# Minibinder variants against a DUF2272 domain-containing protein

The target is a DUF2272 domain-containing protein from Pseudomonadota, and the sequence shown may be a single domain of it.

Target sequence: MATAFATKLASLAEAEYDNYGGHHETTSRMATRIRKYWGDLGLGFPGVSTPWSAVFVSFFVKSAGATSSEFRFAPRHSEFVFQAIKNGKAETGVFRGRPIVSYAPKIGDIIQNNRNGNHFDFAHAAANHAYESHSAVVVEEGSDGSGRYVRTVGGNEADTVGDRVVRLKSNGLIKQPLADPTRFICVIETLK

The binder is a minibinder of 63 residues.

Starting design: LELRLLRVREVNSPGMPPSYAFRFRYRDSEGDERTVQQYIPITGESIADAQRDAERAALERLR

This is the structural model for those sequences.
Amino acid sequence: MATAFATKLASLAEAEYDNYGGHHETTSRMATRIRKYWGDLGLGFPGVSTPWSAVFVSFFVKSAGATSSEFRFAPRHSEFVFQAIKNGKAETGVFRGRPIVSYAPKIGDIIQNNRNGNHFDFAHAAANHAYESHSAVVVEEGSDGSGRYVRTVGGNEADTVGDRVVRLKSNGLIKQPLADPTRFICVIETLK
Amino acid sequence: LELRLLRVREVNSPGMPPSYAFRFRYRDSEGDERTVQQYIPITGESIADAQRDAERAALERLR
Repeated sequence: MATAFATKLASLAEAEYDNYGGHHETTSRMATRIRKYWGDLGLGFPGVSTPWSAVFVSFFVKSAGATSSEFRFAPRHSEFVFQAIKNGKAETGVFRGRPIVSYAPKIGDIIQNNRNGNHFDFAHAAANHAYESHSAVVVEEGSDGSGRYVRTVGGNEADTVGDRVVRLKSNGLIKQPLADPTRFICVIETLK
Repeated sequence: LELRLLRVREVNSPGMPPSYAFRFRYRDSEGDERTVQQYIPITGESIADAQRDAERAALERLR
């Protein structure tokens, strides 16, 4: 069951996809929006060619009403995932990092995945705050002929605001692809 | 590359003409299921014709 905060976060991310999805980062409209993601976090705008997927996530968590004491706003996914995993292990705070193998994602959660053929796992994410990865906000739960899924919205996916389907097992746990059994690293449980 | 239509809707976004927004599902080269949204200006053509235009444009973009 999603909280009011989690519902708002998901709604904001979905609306962003509806408004900006498919607009390339070099277009005036999208570039102006990316500048806002950096600026509203109090960060200098480094240009659109600098990866902006983590500031996208941080921007929406902040826009939904989280404070810096609740979430590690950062321009790197590994930073806020690291803090969330500390919280999850301590069962404190309202953003708690959970292992893929034991936690079913919900609306307003944040799913982290590997990029560039990397194989970082939950243990790596728990011990390291600086490495390349990606994350996106869960905006939809559903099922189709191929089974259950959640849909995420993320920034800087093919140089735009994009979405992705994350397949689930019948019990709701994330299904790792057979060819890439470390694709997904962590889910940040949104309890706020 | 195969595109599956998920939905189409009419949009009036600032900075573009009134358009159909087509949302397709596809699988990328790494096996991830993704969505692409393609805008086609509303010009009086049928939705079926606009969909074919959207599919062609999306496929070129994803090439």

The site spans two parts of the target. One is a region of helices and loops that includes Tyr17, Asp18, Asn19, Gly21, Gly22, His23 and Arg29. The other is a largely charged strand surface that includes Arg151, Glu157, Asp163, Arg164, Val165 and Arg167.

All structures and binding outcomes here are computed predictions, not measurements. Each mutant carries one or more swaps in the binder and is compared with the current lead, the best design so far, from which it is made. Initially this is the starting design, which has no reliably predicted position on the target.

## p.Arg9Lys

Lysine replaces Arg9 in the binder's first strand, a residue with no assignable contacts. This variant is predicted to engage the target about as strongly as the current lead does, and is not kept. Its placement is still uncertain, so exchanging one positive side chain for another seems to change little.

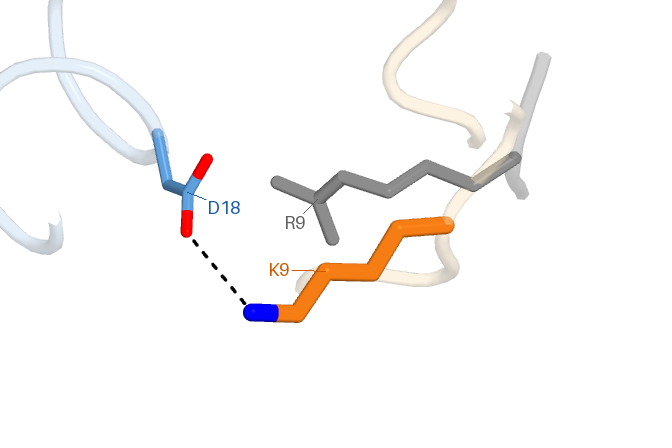
Close-up of p.Arg9Lys with target Asp18, showing the old side chain in gray, the new one in orange and the target in blue. The close-ups each come from a single predicted structure, whose polar contacts are dashed; the description keeps to bonds found in a majority of the models.

## p.Glu30Ala/p.Glu33Tyr

Binder Glu30, in a loop, becomes alanine, and Glu33, in the third strand, becomes tyrosine. Neither glutamate has defined partners. The mutant is a weaker predicted binder than the current lead and is dropped. Losing negative charge may matter, but there is no dependable model of the complex, and the swaps cannot be judged separately.

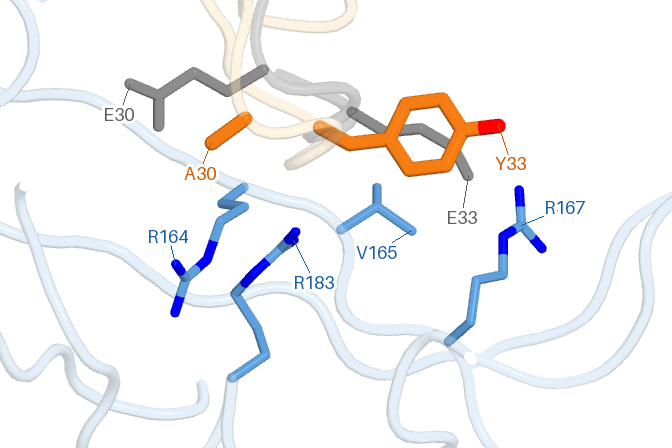
Close-up of p.Glu30Ala/p.Glu33Tyr with target Arg164, Val165, Arg167 and Arg183.

## p.Asp32Arg

This swap reverses the charge of Asp32 in the binder's third strand, whose contacts are undetermined. It yields a binder expected to grip the target less firmly, and the current lead stands. No clear binding mode emerges, so repulsion from the target's arginines is only a possible explanation.

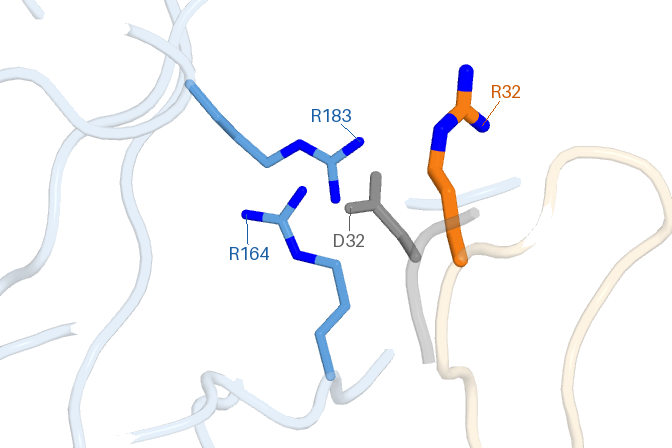
Close-up of p.Asp32Arg with target Arg164 and Arg183.

## p.Arg4Asn/p.Arg34Asp

Arg4 in the binder's first strand becomes asparagine and Arg34 in the third becomes aspartate, with no known contacts for either arginine. With these swaps, predicted binding weakens, and they are discarded. The binder becomes more negative, but it cannot be placed well enough to show which change is costly.

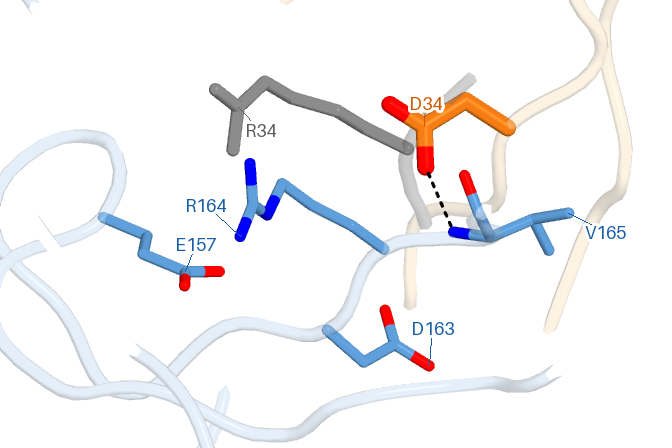
Close-up of p.Arg34Asp with target Glu157, Asp163, Arg164 and Val165.

## p.Glu30Asp

The binder's loop residue Glu30, without defined partners, is shortened to aspartate. In the model, this variant engages the target about as strongly as the current lead, which stays. Its position remains unresolved, and the preserved charge may explain the similar result.

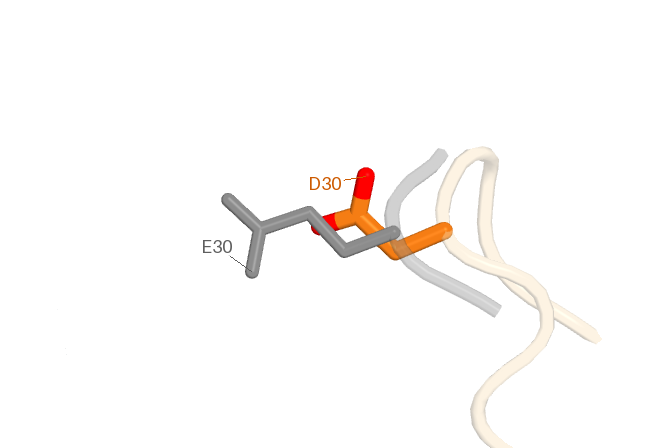
Close-up of p.Glu30Asp, with no target residue near enough to draw.

## p.Arg25Met

Methionine replaces Arg25 in the binder's second strand, where contacts are also undetermined. The mutant is computed to be about as effective a binder as the current lead and is not adopted. Removing this charge does not settle the binder on the target.

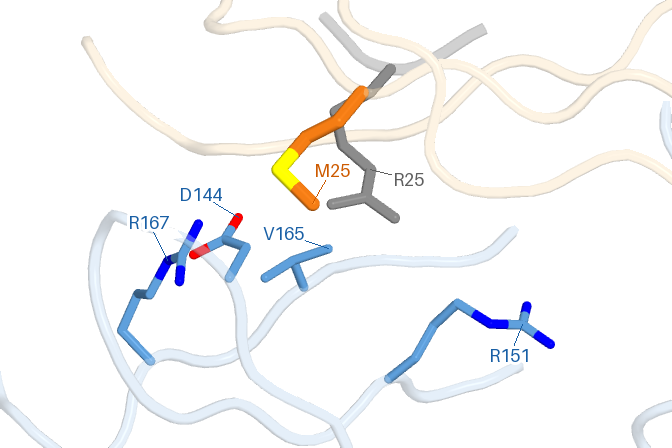
Close-up of p.Arg25Met with target Asp144, Arg151, Val165 and Arg167.

## p.Ile42Ser

Ile42, a hydrophobic binder loop residue with no assignable contacts, becomes a small, polar serine. This yields a binder predicted to grip about as firmly, so the current lead is unchanged. The complex remains too uncertain to supply a reason.

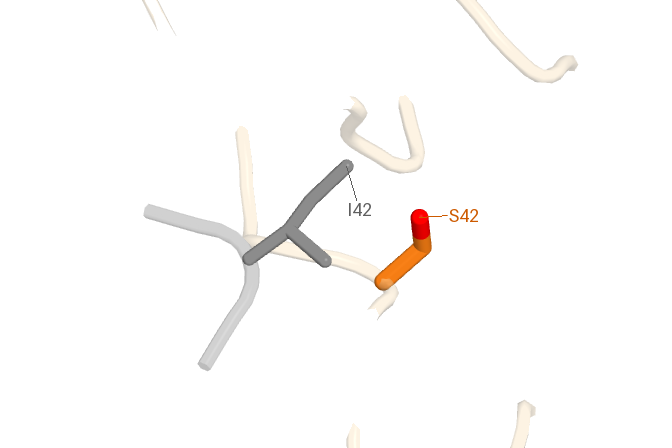
Close-up of p.Ile42Ser, with no target residue near enough to draw.

## p.Tyr39Trp

Tyr39 in the binder's third strand, whose partners are unknown, becomes tryptophan. With this swap, predicted binding improves greatly, and the mutant becomes the current lead.

The binder now takes a defined position, with its third strand against target Tyr17, Glu157 and Asp163. Trp39 itself only grazes target Asp18. The larger ring may favor this arrangement, but its direct contact does not explain so large a gain.

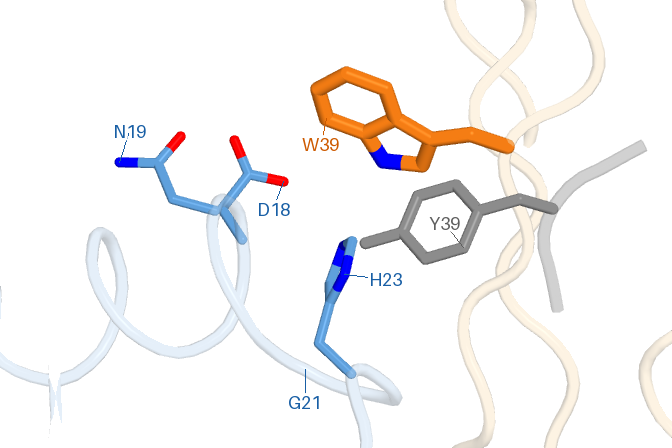
Close-up of p.Tyr39Trp with target Asp18, Asn19, Gly21 and His23.

## p.Arg34Tyr/p.Thr35His

Neighbors in the binder's third strand become tyrosine and histidine. Arg34 forms a salt bridge with target Glu157 and hydrogen-bonds to the backbone of target Asp163, although it lies near target Arg164. Thr35 packs against target Tyr17 and hydrogen-bonds to both it and Asp163.

The variant is predicted to engage the target far less strongly than the current lead and is rejected. It no longer docks in a definite way. The bulky rings probably disrupt a close-fitting polar network, though either swap could be responsible.

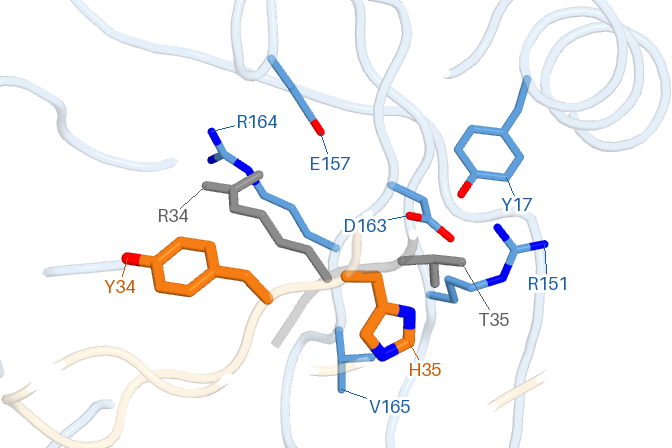
Close-up of p.Arg34Tyr/p.Thr35His with target residues including Tyr17, Glu157, Asp163 and Arg164.

## p.Ser13Phe/p.Gly15Asp

In a binder loop, Ser13 becomes phenylalanine and Gly15 becomes aspartate. Neither original residue touches the target consistently. The mutant is a far stronger predicted binder and takes over as the current lead.

Phe13 rests against target Asn19 and Arg29, and Asp15 forms a salt bridge with that arginine. Binder Met16 now meets target His23, and binder Trp39 hydrogen-bonds to the backbone of target Gly21. Binder Arg9 trades its salt bridge with target Asp18 for a bond to that residue's backbone, while binder Arg23 moves away from target Glu14 and Arg151. The loop likely becomes an extra anchor, since arginine offers both a surface for an aromatic ring and a charge for a carboxylate. The credit belongs to the pair.

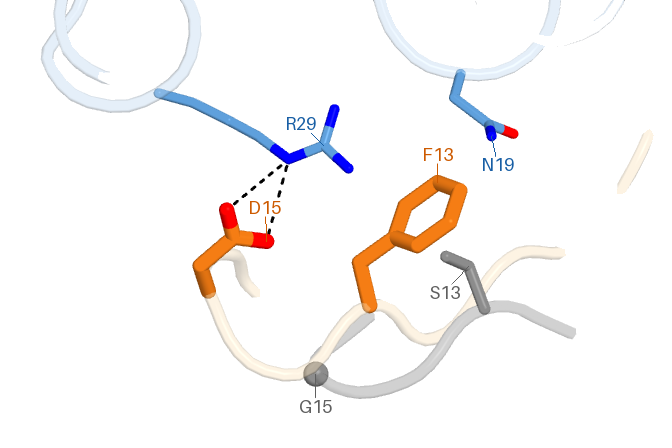
Close-up of p.Ser13Phe/p.Gly15Asp with target Asn19 and Arg29.

## p.Thr35Ser

Binder Thr35, which lies against target Tyr17 and hydrogen-bonds to it and to target Asp163, loses its methyl group. This yields a binder modelled to grip more firmly, and it becomes the current lead.

Ser35 keeps the bonding to Asp163 but loses contact with Tyr17. Binder Arg23 regains its salt bridge with target Glu14 and again nears target Arg151, while binder Asp32 loses its bridge to target Arg164. A smaller side chain may let the strand sit more comfortably, but the contacts alone do not explain the gain.

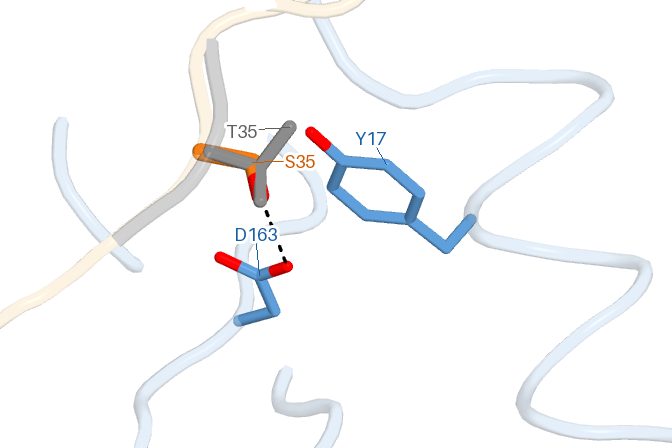
Close-up of p.Thr35Ser with target Tyr17 and Asp163.

## p.Glu33Asp

Aspartate replaces binder Glu33, which pairs backbone to backbone with target Val165, packs against it, and forms a salt bridge with target Arg167. It also sits near the like charge of target Asp144. With this swap, predicted binding holds steady, and the current lead is retained.

Asp33 preserves the favorable contacts and avoids Asp144, and binder Asp32 again bridges to target Arg164. Either acid appears to serve here.

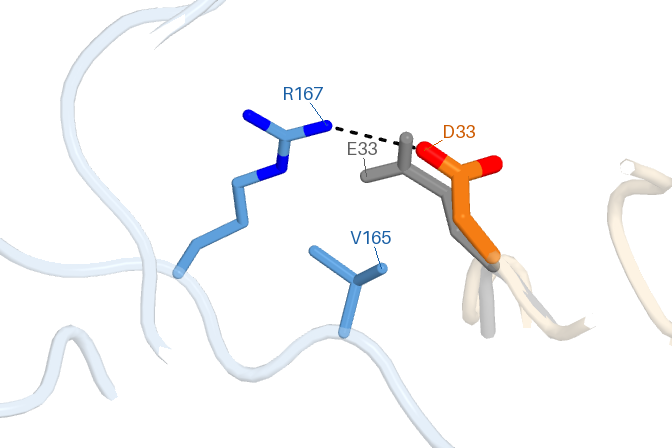
Close-up of p.Glu33Asp with target Val165 and Arg167.

## p.Glu33Arg/p.Gln37Ser

Binder Glu33, the partner of target Val165 and Arg167, becomes arginine, and Gln37 on the same strand becomes serine. Gln37 lies against target Tyr17 and hydrogen-bonds to the target backbone at Tyr17, Asp18 and Gly21.

The variant is expected to engage the target far less strongly than the current lead and is dropped. It cannot be placed reliably. Arg33 would plausibly repel Arg167, and serine may be too short to reach the target backbone, but neither effect is isolated.

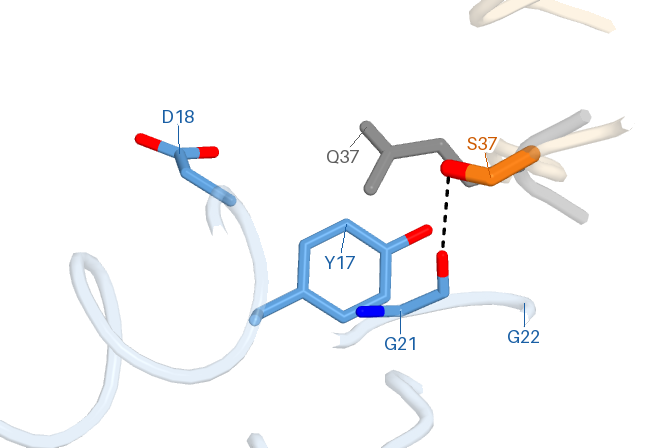
Close-up of p.Gln37Ser with target Tyr17, Asp18, Gly21 and Gly22.

## p.Arg61Leu

Leucine replaces Arg61 in the binder's helix, a residue that touches target Gly22 and hydrogen-bonds to its backbone. The mutant is predicted to be about as effective a binder as the current lead and is not carried forward.

Leu61 loses the hydrogen bond but nestles against target Gly22 and His24. Elsewhere, the binder's third strand gains contacts while its Arg9 and Arg23 lose some. These changes may roughly cancel.

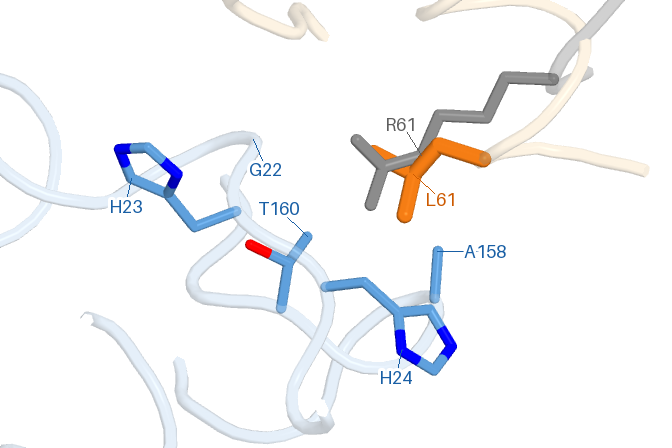
Close-up of p.Arg61Leu with target residues including Gly22, His23 and His24.

## p.Gln37Tyr

Binder Gln37, which contacts target Tyr17 and the nearby backbone, becomes tyrosine. This yields a binder computed to grip about as firmly, leaving the current lead in place.

Tyr37 packs against target Tyr17 and Asp18 and hydrogen-bonds to the latter. Among other shifts, binder Arg23 switches from target Glu14 and Asp18 to Asp163. The ring's packing and new hydrogen bond probably offset the lost glutamine bonds.

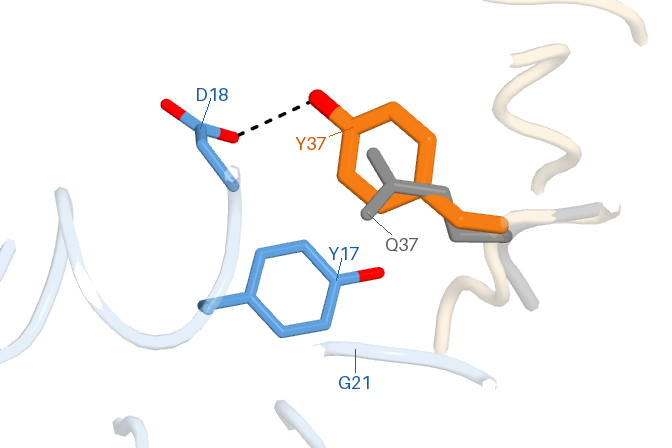
Close-up of p.Gln37Tyr with target Tyr17, Asp18 and Gly21.

## p.Phe13Arg/p.Gln37Leu

Binder Phe13, which rests on target Asn19 and Arg29, becomes arginine. Binder Gln37, bonded to the target backbone around Asp18, becomes leucine. With these swaps, predicted binding weakens, and neither is kept.

Arg13 hydrogen-bonds to Asn19 but brings a positive charge close to Arg29. Leu37 touches target Tyr17 and Gly21 without hydrogen bonding. Repulsion and lost polar contacts may both contribute, in unknown shares.

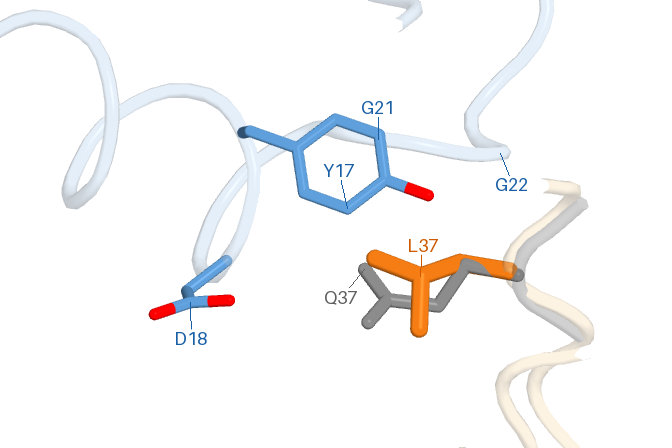
Close-up of p.Gln37Leu with target Tyr17, Asp18, Gly21 and Gly22.

## p.Ser13Phe/p.Gly15Asp/p.Thr35Ser/p.Tyr39Trp

The best design of the series combines these swaps. It is predicted to bind far better than the starting design, with a confidently modelled interface.

Final design: LELRLLRVREVNFPDMPPSYAFRFRYRDSEGDERSVQQWIPITGESIADAQRDAERAALERLR

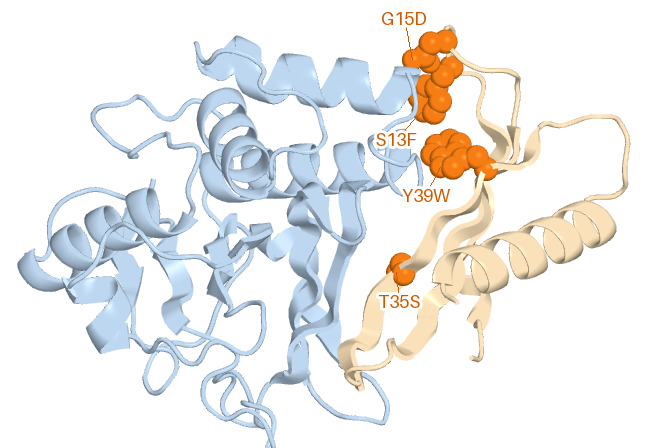
The whole final complex, with the target in pale blue, the binder in pale orange and the side chains that differ from the start as orange spheres.

## What this target wants from a binder

The predictions favor a binder whose third strand spans both parts of the site. At one end, its charges complement the target's: Asp32 faces target Arg183, either acid at position 33 faces target Arg167, and Arg34 faces target Glu157. Binder position 35 suits a small hydroxyl side chain bonded to target Asp163, with serine preferred to threonine. Position 37 accepts glutamine or tyrosine, both of which combine packing against target Tyr17 with hydrogen bonding. At position 39, tryptophan is strongly favored over tyrosine, and in the final model it lies against target Asn19, Gly22 and His23.

The predictions also favor an aromatic residue at binder position 13 together with an acid at 15, both meeting target Arg29. Binder Arg7, Arg9 and Arg23 add contacts with target Asp18, while position 61 tolerates either arginine or leucine.

The models appear to disfavor positive charge at binder positions 13, 32 and 33, which all face target arginines. They also argue against bulky rings at 34 and 35, an acid at 34, and a short or purely hydrophobic side chain at 37. Most of these cautions come from paired swaps, so the cost of each alone remains uncertain.